The target is a NIF system FeS cluster assembly NifU C-terminal domain-containing protein from Chloroflexota.

Target sequence: MTEQDFTFEEQVNGLIEQISAYIEHYHGGSVELDRIEGRTVFVRLGGACEDCPLSPATLQGWVAGTLRQFFPDIVVEETTSC

Starting antibody Fv, numbered sequentially along each chain: VH: QVQLVQSGAEVKKPGSSVKVSCKASGGSYSRNKISWVRQAPGQGLEWMGWILPSVGIANYAQKFQGRVIITADESSNTAYMELNSLKSEDTAVYYCAKVELSSRKTRRSSKLEISEIWGQGTMVTVSS VL: DIVLTQTPLSLPVSLGDQASISCRSSQSLLEDDGFSALHWYLQKPGQSPKLLIYKISILASGVPDRFSGSGSGTDFTLKISRVEAEDLGVYFCSQSTPFLYTTFGAGTKLELK

Every structure and binding outcome here comes from computation, and none has been measured.

## Variant 1: light-chain 98 and 99

The starting design is the first template. Its light-chain CDR-L3 takes two mutations, P to V at position 98 and F to N at position 99. P98 rests against target Y22 and W62, while F99 spans those rings plus Q18, I19 and T66.

Predicted affinity decreases, and the variant cannot be placed reliably on the target. A small, polar asparagine probably covers this largely hydrophobic patch poorly, though losing the rigid proline may also matter.

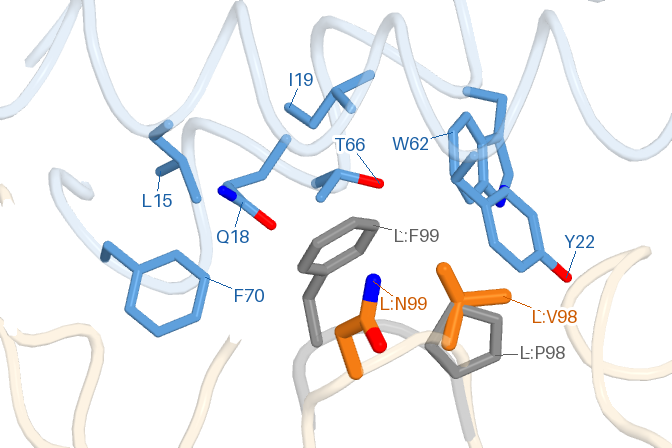
Light-chain P98V and F99N are laid onto the earlier pose near target Y22 and W62, with old side chains gray, new ones orange and target residues blue. Only one of the repeated predictions is pictured each time, with dashes for its possible hydrogen bonds; a bond that most other predictions lack is treated as absent in the text.

## Variant 2: heavy-chain 56, light-chain 35

The mutations are G to D at heavy-chain position 56 and F to L at light-chain position 35. G56 only grazes target F6, whereas F35 lies against target Y22, H27, L54 and W62.

This variant is expected to be a weaker binder. Its pose is uncertain, so contacts cannot show whether the added charge or the missing ring is responsible.

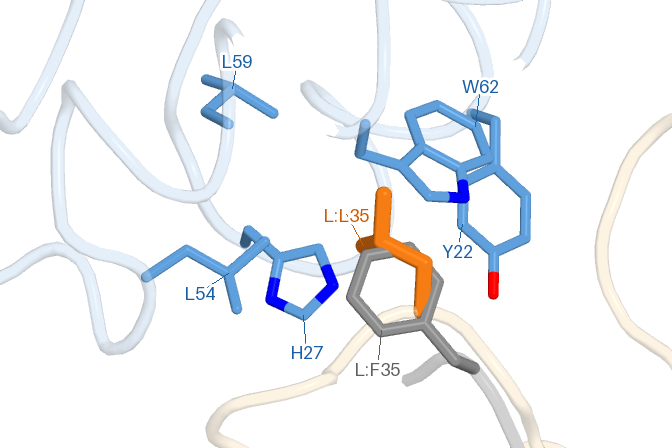
Light-chain F35L is shown with target Y22, H27, L54 and W62.

## Variant 3: heavy-chain 112, light-chain 35

F to L at light-chain position 35 returns, now with L to K at heavy-chain position 112, a CDR-H3 residue that brushes target H25.

Predicted affinity is about the same, and the template stays. K112 leans on target H25, while L35 keeps target W62 and makes a backbone hydrogen bond to Y22. Leucine seems tolerable at 35, which casts suspicion on the aspartate in variant 2.

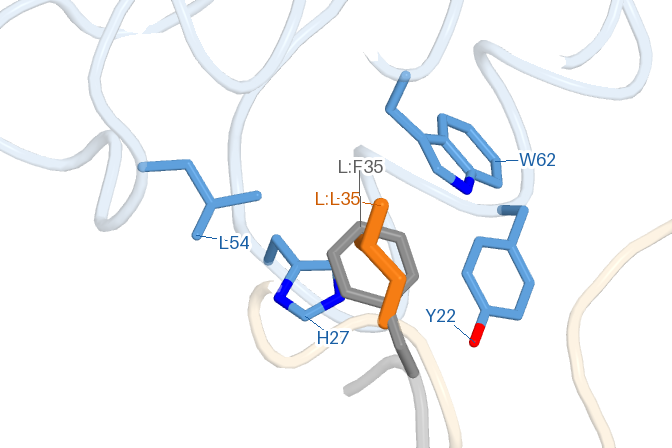
Light-chain F35L appears beside target Y22 and W62.

## Variant 4: heavy-chain 56 and 112, light-chain 100

The heavy chain changes G to I at position 56 and L to F at position 112, both on the fringe of the interface. The light chain changes L to I at position 100, which touches target Q69.

The result is a predicted loss, without a dependable pose. Branched isoleucine may fit badly where glycine allowed a tight backbone turn, but the three effects cannot be separated.

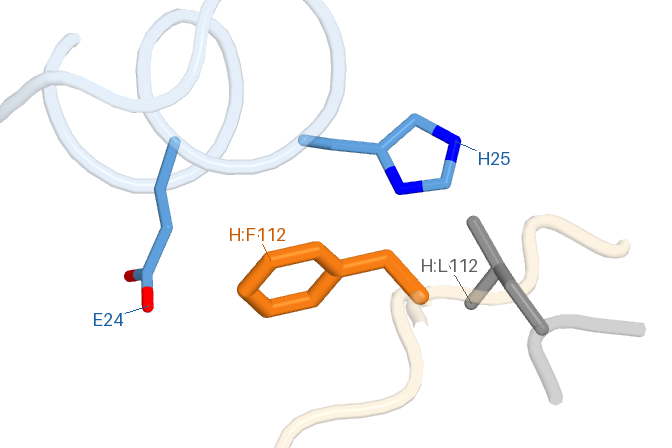
Heavy-chain L112F is drawn with target E24 and H25.

## Variant 5: heavy-chain 52 and 56

Heavy-chain CDR-H2 receives L to F at position 52 and G to L at position 56. L52 sits against target Q18, and G56 lies near target F6.

The pair comes out behind in the prediction, and its placement is unresolved. Both mutations add bulk, so crowding is a plausible cause.

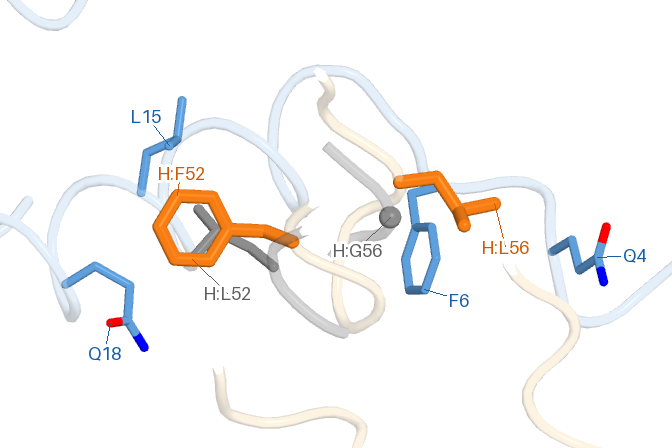
Heavy-chain L52F and G56L are shown near target F6, L15 and Q18.

## Variant 6: heavy-chain 30, 56 and 101

The heavy-chain mutations are S to A at position 30, G to A at position 56 and L to Y at position 101. S30 has no lasting target contact, and G56 and L101 skim target F6 and H25, respectively.

The variant is level with the template by the score and is not kept. A56 now meets target F6, and Y101 reaches target Y22. Position 56 apparently has room for a methyl group, but new contacts need not improve a design.

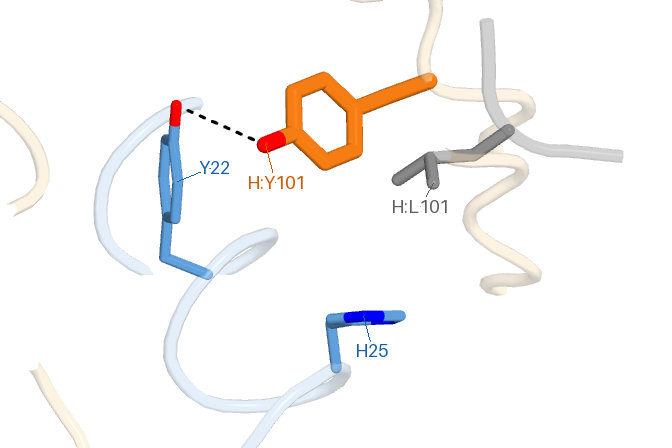
Heavy-chain L101Y is shown with target Y22 and H25.

## Variant 7: heavy-chain 31 and 55

Here the heavy chain changes R to Q at position 31 and V to Y at position 55. R31 has a backbone hydrogen bond with target Q18. V55 has one with target Q11 and also nestles against it.

A weaker binder is predicted, with no trustworthy pose. Glutamine removes a positive charge near target E17, and tyrosine may be too large for the valine's place. Either could account for the loss.

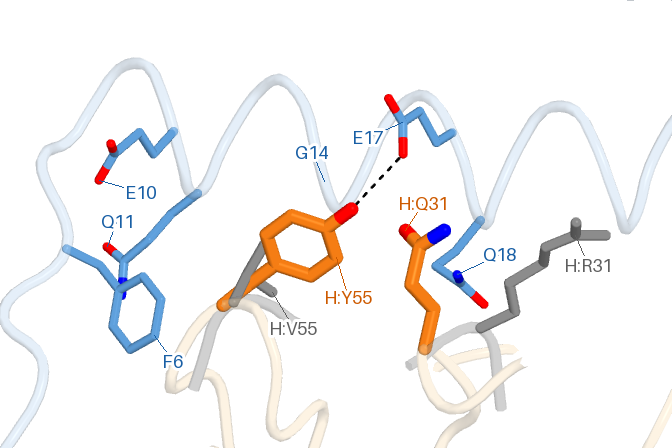
Heavy-chain R31Q and V55Y appear with target Q11, E17 and Q18.

## Variant 8: heavy-chain 56, light-chain 99 and 100

G to F at heavy-chain position 56, beside target F6, joins two light-chain mutations: F to W at position 99 and L to D at position 100. F99 covers the patch around target I19 and Y22, and L100 touches target Q69.

Predicted affinity decreases sharply, and no convincing pose emerges. Two larger rings may overfill the interface, while aspartate may be costly to shield from water.

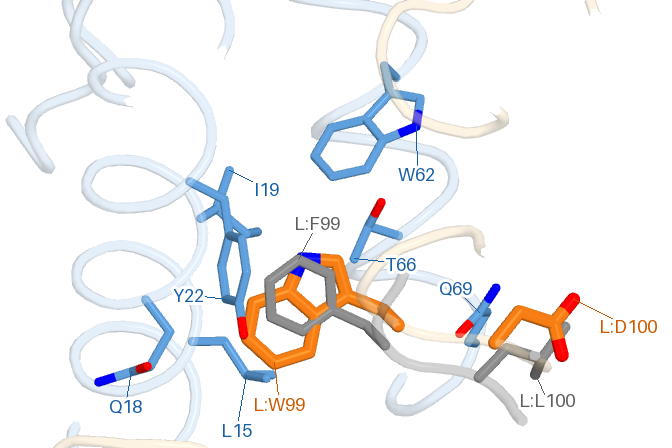
Light-chain F99W and L100D are drawn near target I19, Y22, W62 and Q69.

## Variant 9: heavy-chain 101 and 114

Heavy-chain CDR-H3 changes L to F at position 101 and I to V at position 114. L101 makes only glancing contact with target H25, while I114 rests against it.

This variant comes out ahead in the prediction and becomes the template. F101 lies against target Q18 and A21, and V114 has no persistent contact. Light-chain K55 trades its contact with target Y26 for a hydrogen bond to H25. The broad phenyl ring plausibly covers the target helix better, although the smaller valine may help it settle.

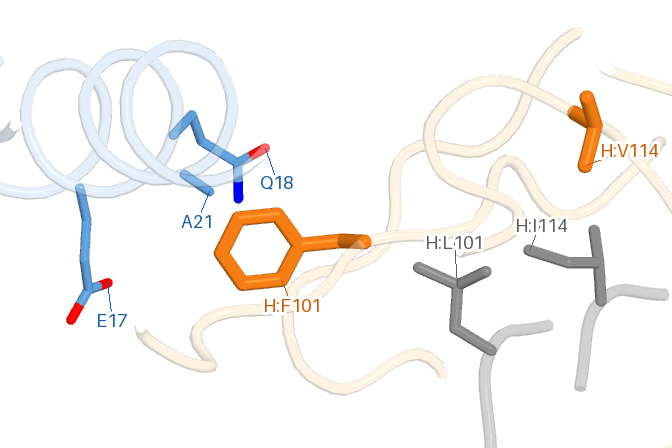
Heavy-chain L101F and I114V are shown near target E17, Q18 and A21, with the old binder laid onto the new pose.

## Variant 10: heavy-chain 31 and 52

The heavy chain takes R to V at position 31 and L to A at position 52. In the current template, R31 forms a salt bridge with target E17, and both residues contact target Q18.

A large predicted loss follows. Neither replacement holds a contact, the pose moves, and heavy-chain V55 slips off target Q11. Valine cannot pair with a carboxylate, and alanine is probably too short to reach target Q18.

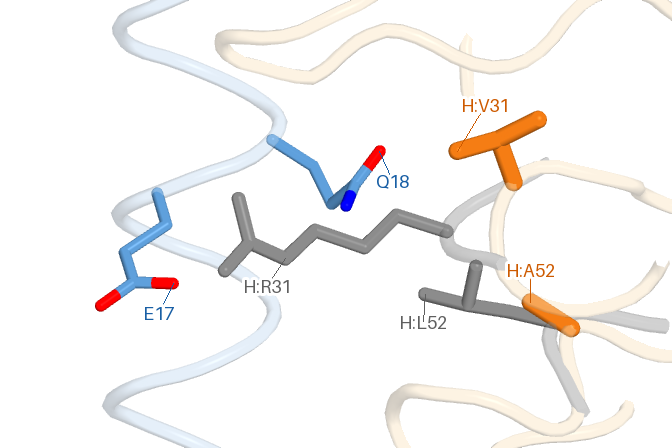
Heavy-chain R31V and L52A are shown with target E17 and Q18.

## Variant 11: heavy-chain 31, light-chain 99

The mutations are R to K at heavy-chain position 31, the partner of target E17, and F to L at light-chain position 99, which contacts target Q18, I19, Y22, W62, T66 and Q69.

Predicted affinity increases, and both mutations carry forward. K31 preserves the salt bridge. L99 keeps target Q18, I19, Y22 and T66 but gives up W62 and the backbone hydrogen bond to Q69. The contacts do not explain the gain, though they suggest that a positive charge at 31 and a medium-sized hydrophobe at 99 suffice.

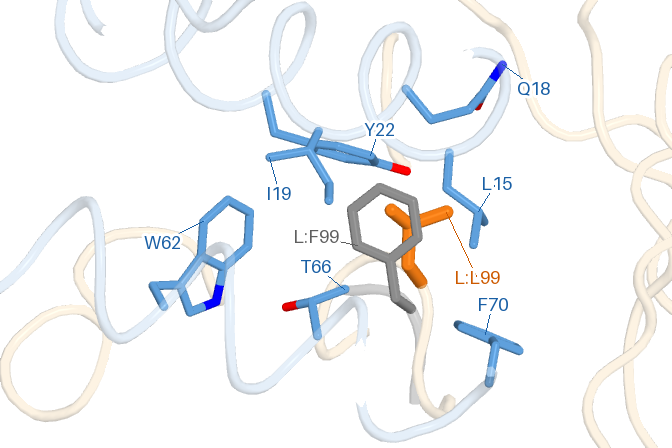
Light-chain F99L is drawn among target Q18, I19, Y22, W62 and T66.

## Variant 12: heavy-chain 54, light-chain 37 and 96

S to N at heavy-chain position 54 accompanies A to V at light-chain position 37 and S to E at light-chain position 96. S54 is just within reach of target F6, as A37 is of target Y26. S96 has no regular contact.

The combination is superior by the score and becomes the template. E96 hydrogen-bonds to target Y22 and Y26, V37 presses against Y26, and N54 remains peripheral. The pose shifts, bringing heavy-chain N32 and K33 into hydrogen bonds with target Q18. Glutamate's reach and ability to accept bonds from tyrosine hydroxyls offer a likely explanation, though its contribution is not isolated.

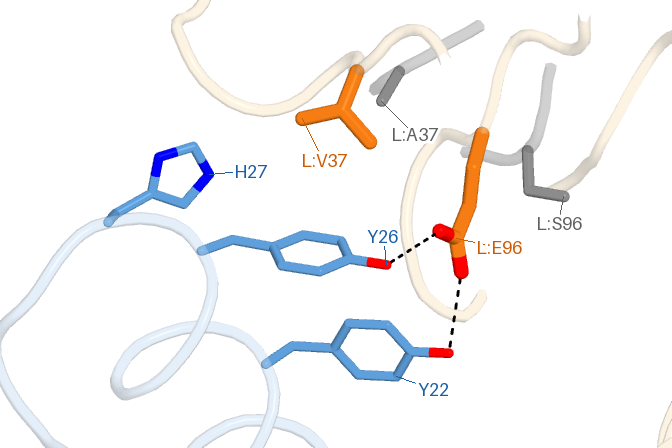
Light-chain S96E and A37V appear beside target Y22 and Y26.

## Variant 13: heavy-chain 101, light-chain 96

Two starting residues return: F to L at heavy-chain position 101 and E to S at light-chain position 96. F101 now lies across target A21, Y22 and H25, and E96 bonds to target Y22 and Y26.

The variant is expected to be a much weaker binder. Neither shorter residue stays in touch with the target, the pose changes, and heavy-chain N32 and K33 lose target Q18. The ring and carboxylate seem to anchor the pose, but their separate shares are unknown.

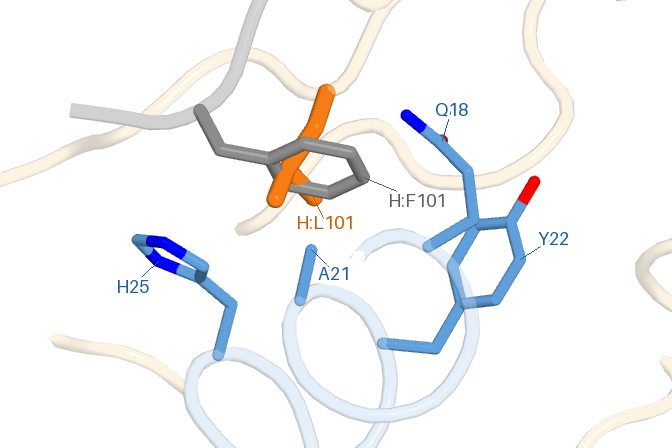
Heavy-chain F101L is shown with target A21, Y22 and H25.

## Variant 14: light-chain 34 and 35

Light-chain CDR-L1 changes G to R at position 34 and F to L at position 35. G34 has no stable contact, while F35 touches target H27, L54, T58, L59 and W62.

The prediction is essentially a tie, so the template stands. R34 adds a backbone hydrogen bond to target W62, and L35 retains target H27, L54 and W62. As in variant 3, leucine appears adequate, although its partner mutation could mask a cost.

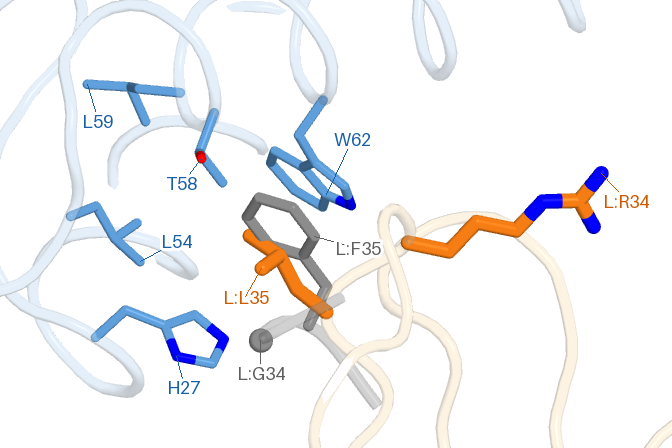
Light-chain G34R and F35L are drawn near target H27, L54 and W62.

## Variant 15: heavy-chain 59, light-chain 100

The mutations are N to D at heavy-chain position 59, which rests on target F70, and L to F at light-chain position 100, which touches target Q69.

The variant falls far behind in the prediction. D59 still meets target F70, but F100 moves to target Q18, I19 and Y22, and heavy-chain N32 and K33 lose hydrogen bonds to Q18 and Y22, respectively. The ring probably intrudes on an occupied site, and a charge beside target F70 may add a penalty.

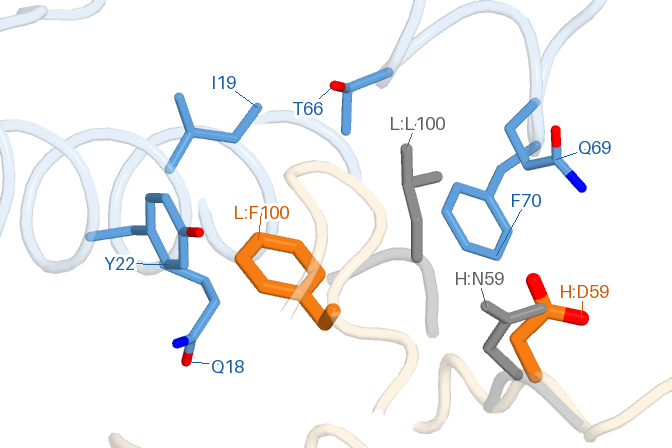
Heavy-chain N59D and light-chain L100F are shown near target Q18, Y22, Q69 and F70, with the old binder laid onto the new pose.

## What the predictions favor

Variant 12 is the best design, with a confidently modelled interface and a large predicted gain over the start. It carries heavy-chain R31K, S54N, L101F and I114V, and light-chain A37V, S96E and F99L.

Final sequence: VH: QVQLVQSGAEVKKPGSSVKVSCKASGGSYSKNKISWVRQAPGQGLEWMGWILPNVGIANYAQKFQGRVIITADESSNTAYMELNSLKSEDTAVYYCAKVEFSSRKTRRSSKLEVSEIWGQGTMVTVSS VL: DIVLTQTPLSLPVSLGDQASISCRSSQSLLEDDGFSVLHWYLQKPGQSPKLLIYKISILASGVPDRFSGSGSGTDFTLKISRVEAEDLGVYFCSQETPLLYTTFGAGTKLELK

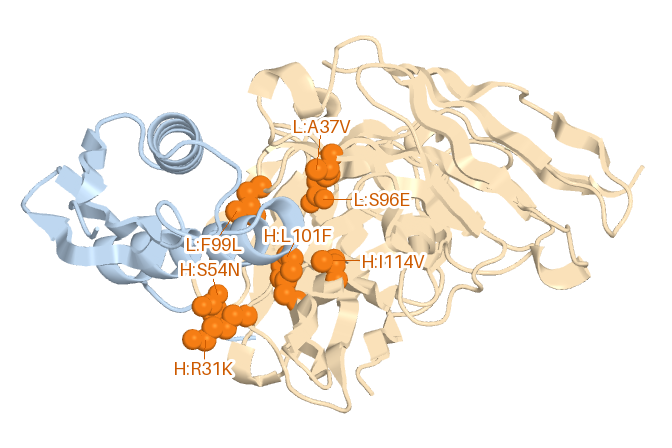
The final complex shows the target in pale blue, the binder in pale orange and the changed side chains as orange spheres.

The predictions favor a binder that grips the target helix from E17 to Y26. They favor a positive charge at heavy-chain 31 for target E17, hydrogen bonds from heavy-chain 32 and 33 to target Q18, and phenylalanine at heavy-chain 101 over target A21, Y22 and H25. Target Y22 and Y26 suit glutamate at light-chain 96, with valine at 37 alongside.

Nearby, the models favor hydrophobic side chains of moderate size: leucine at light-chain 99 against target I19, phenylalanine or leucine at light-chain 35 against target W62, and heavy-chain L52, V55 and I57 along target Q11, L15 and Q18.

The changes to avoid are anything larger than alanine at heavy-chain 56, loss of the charge at heavy-chain 31, resizing heavy-chain L52, asparagine or tryptophan at light-chain 99, and replacing light-chain L100. Each appears only alongside other mutations, so these warnings remain inferences.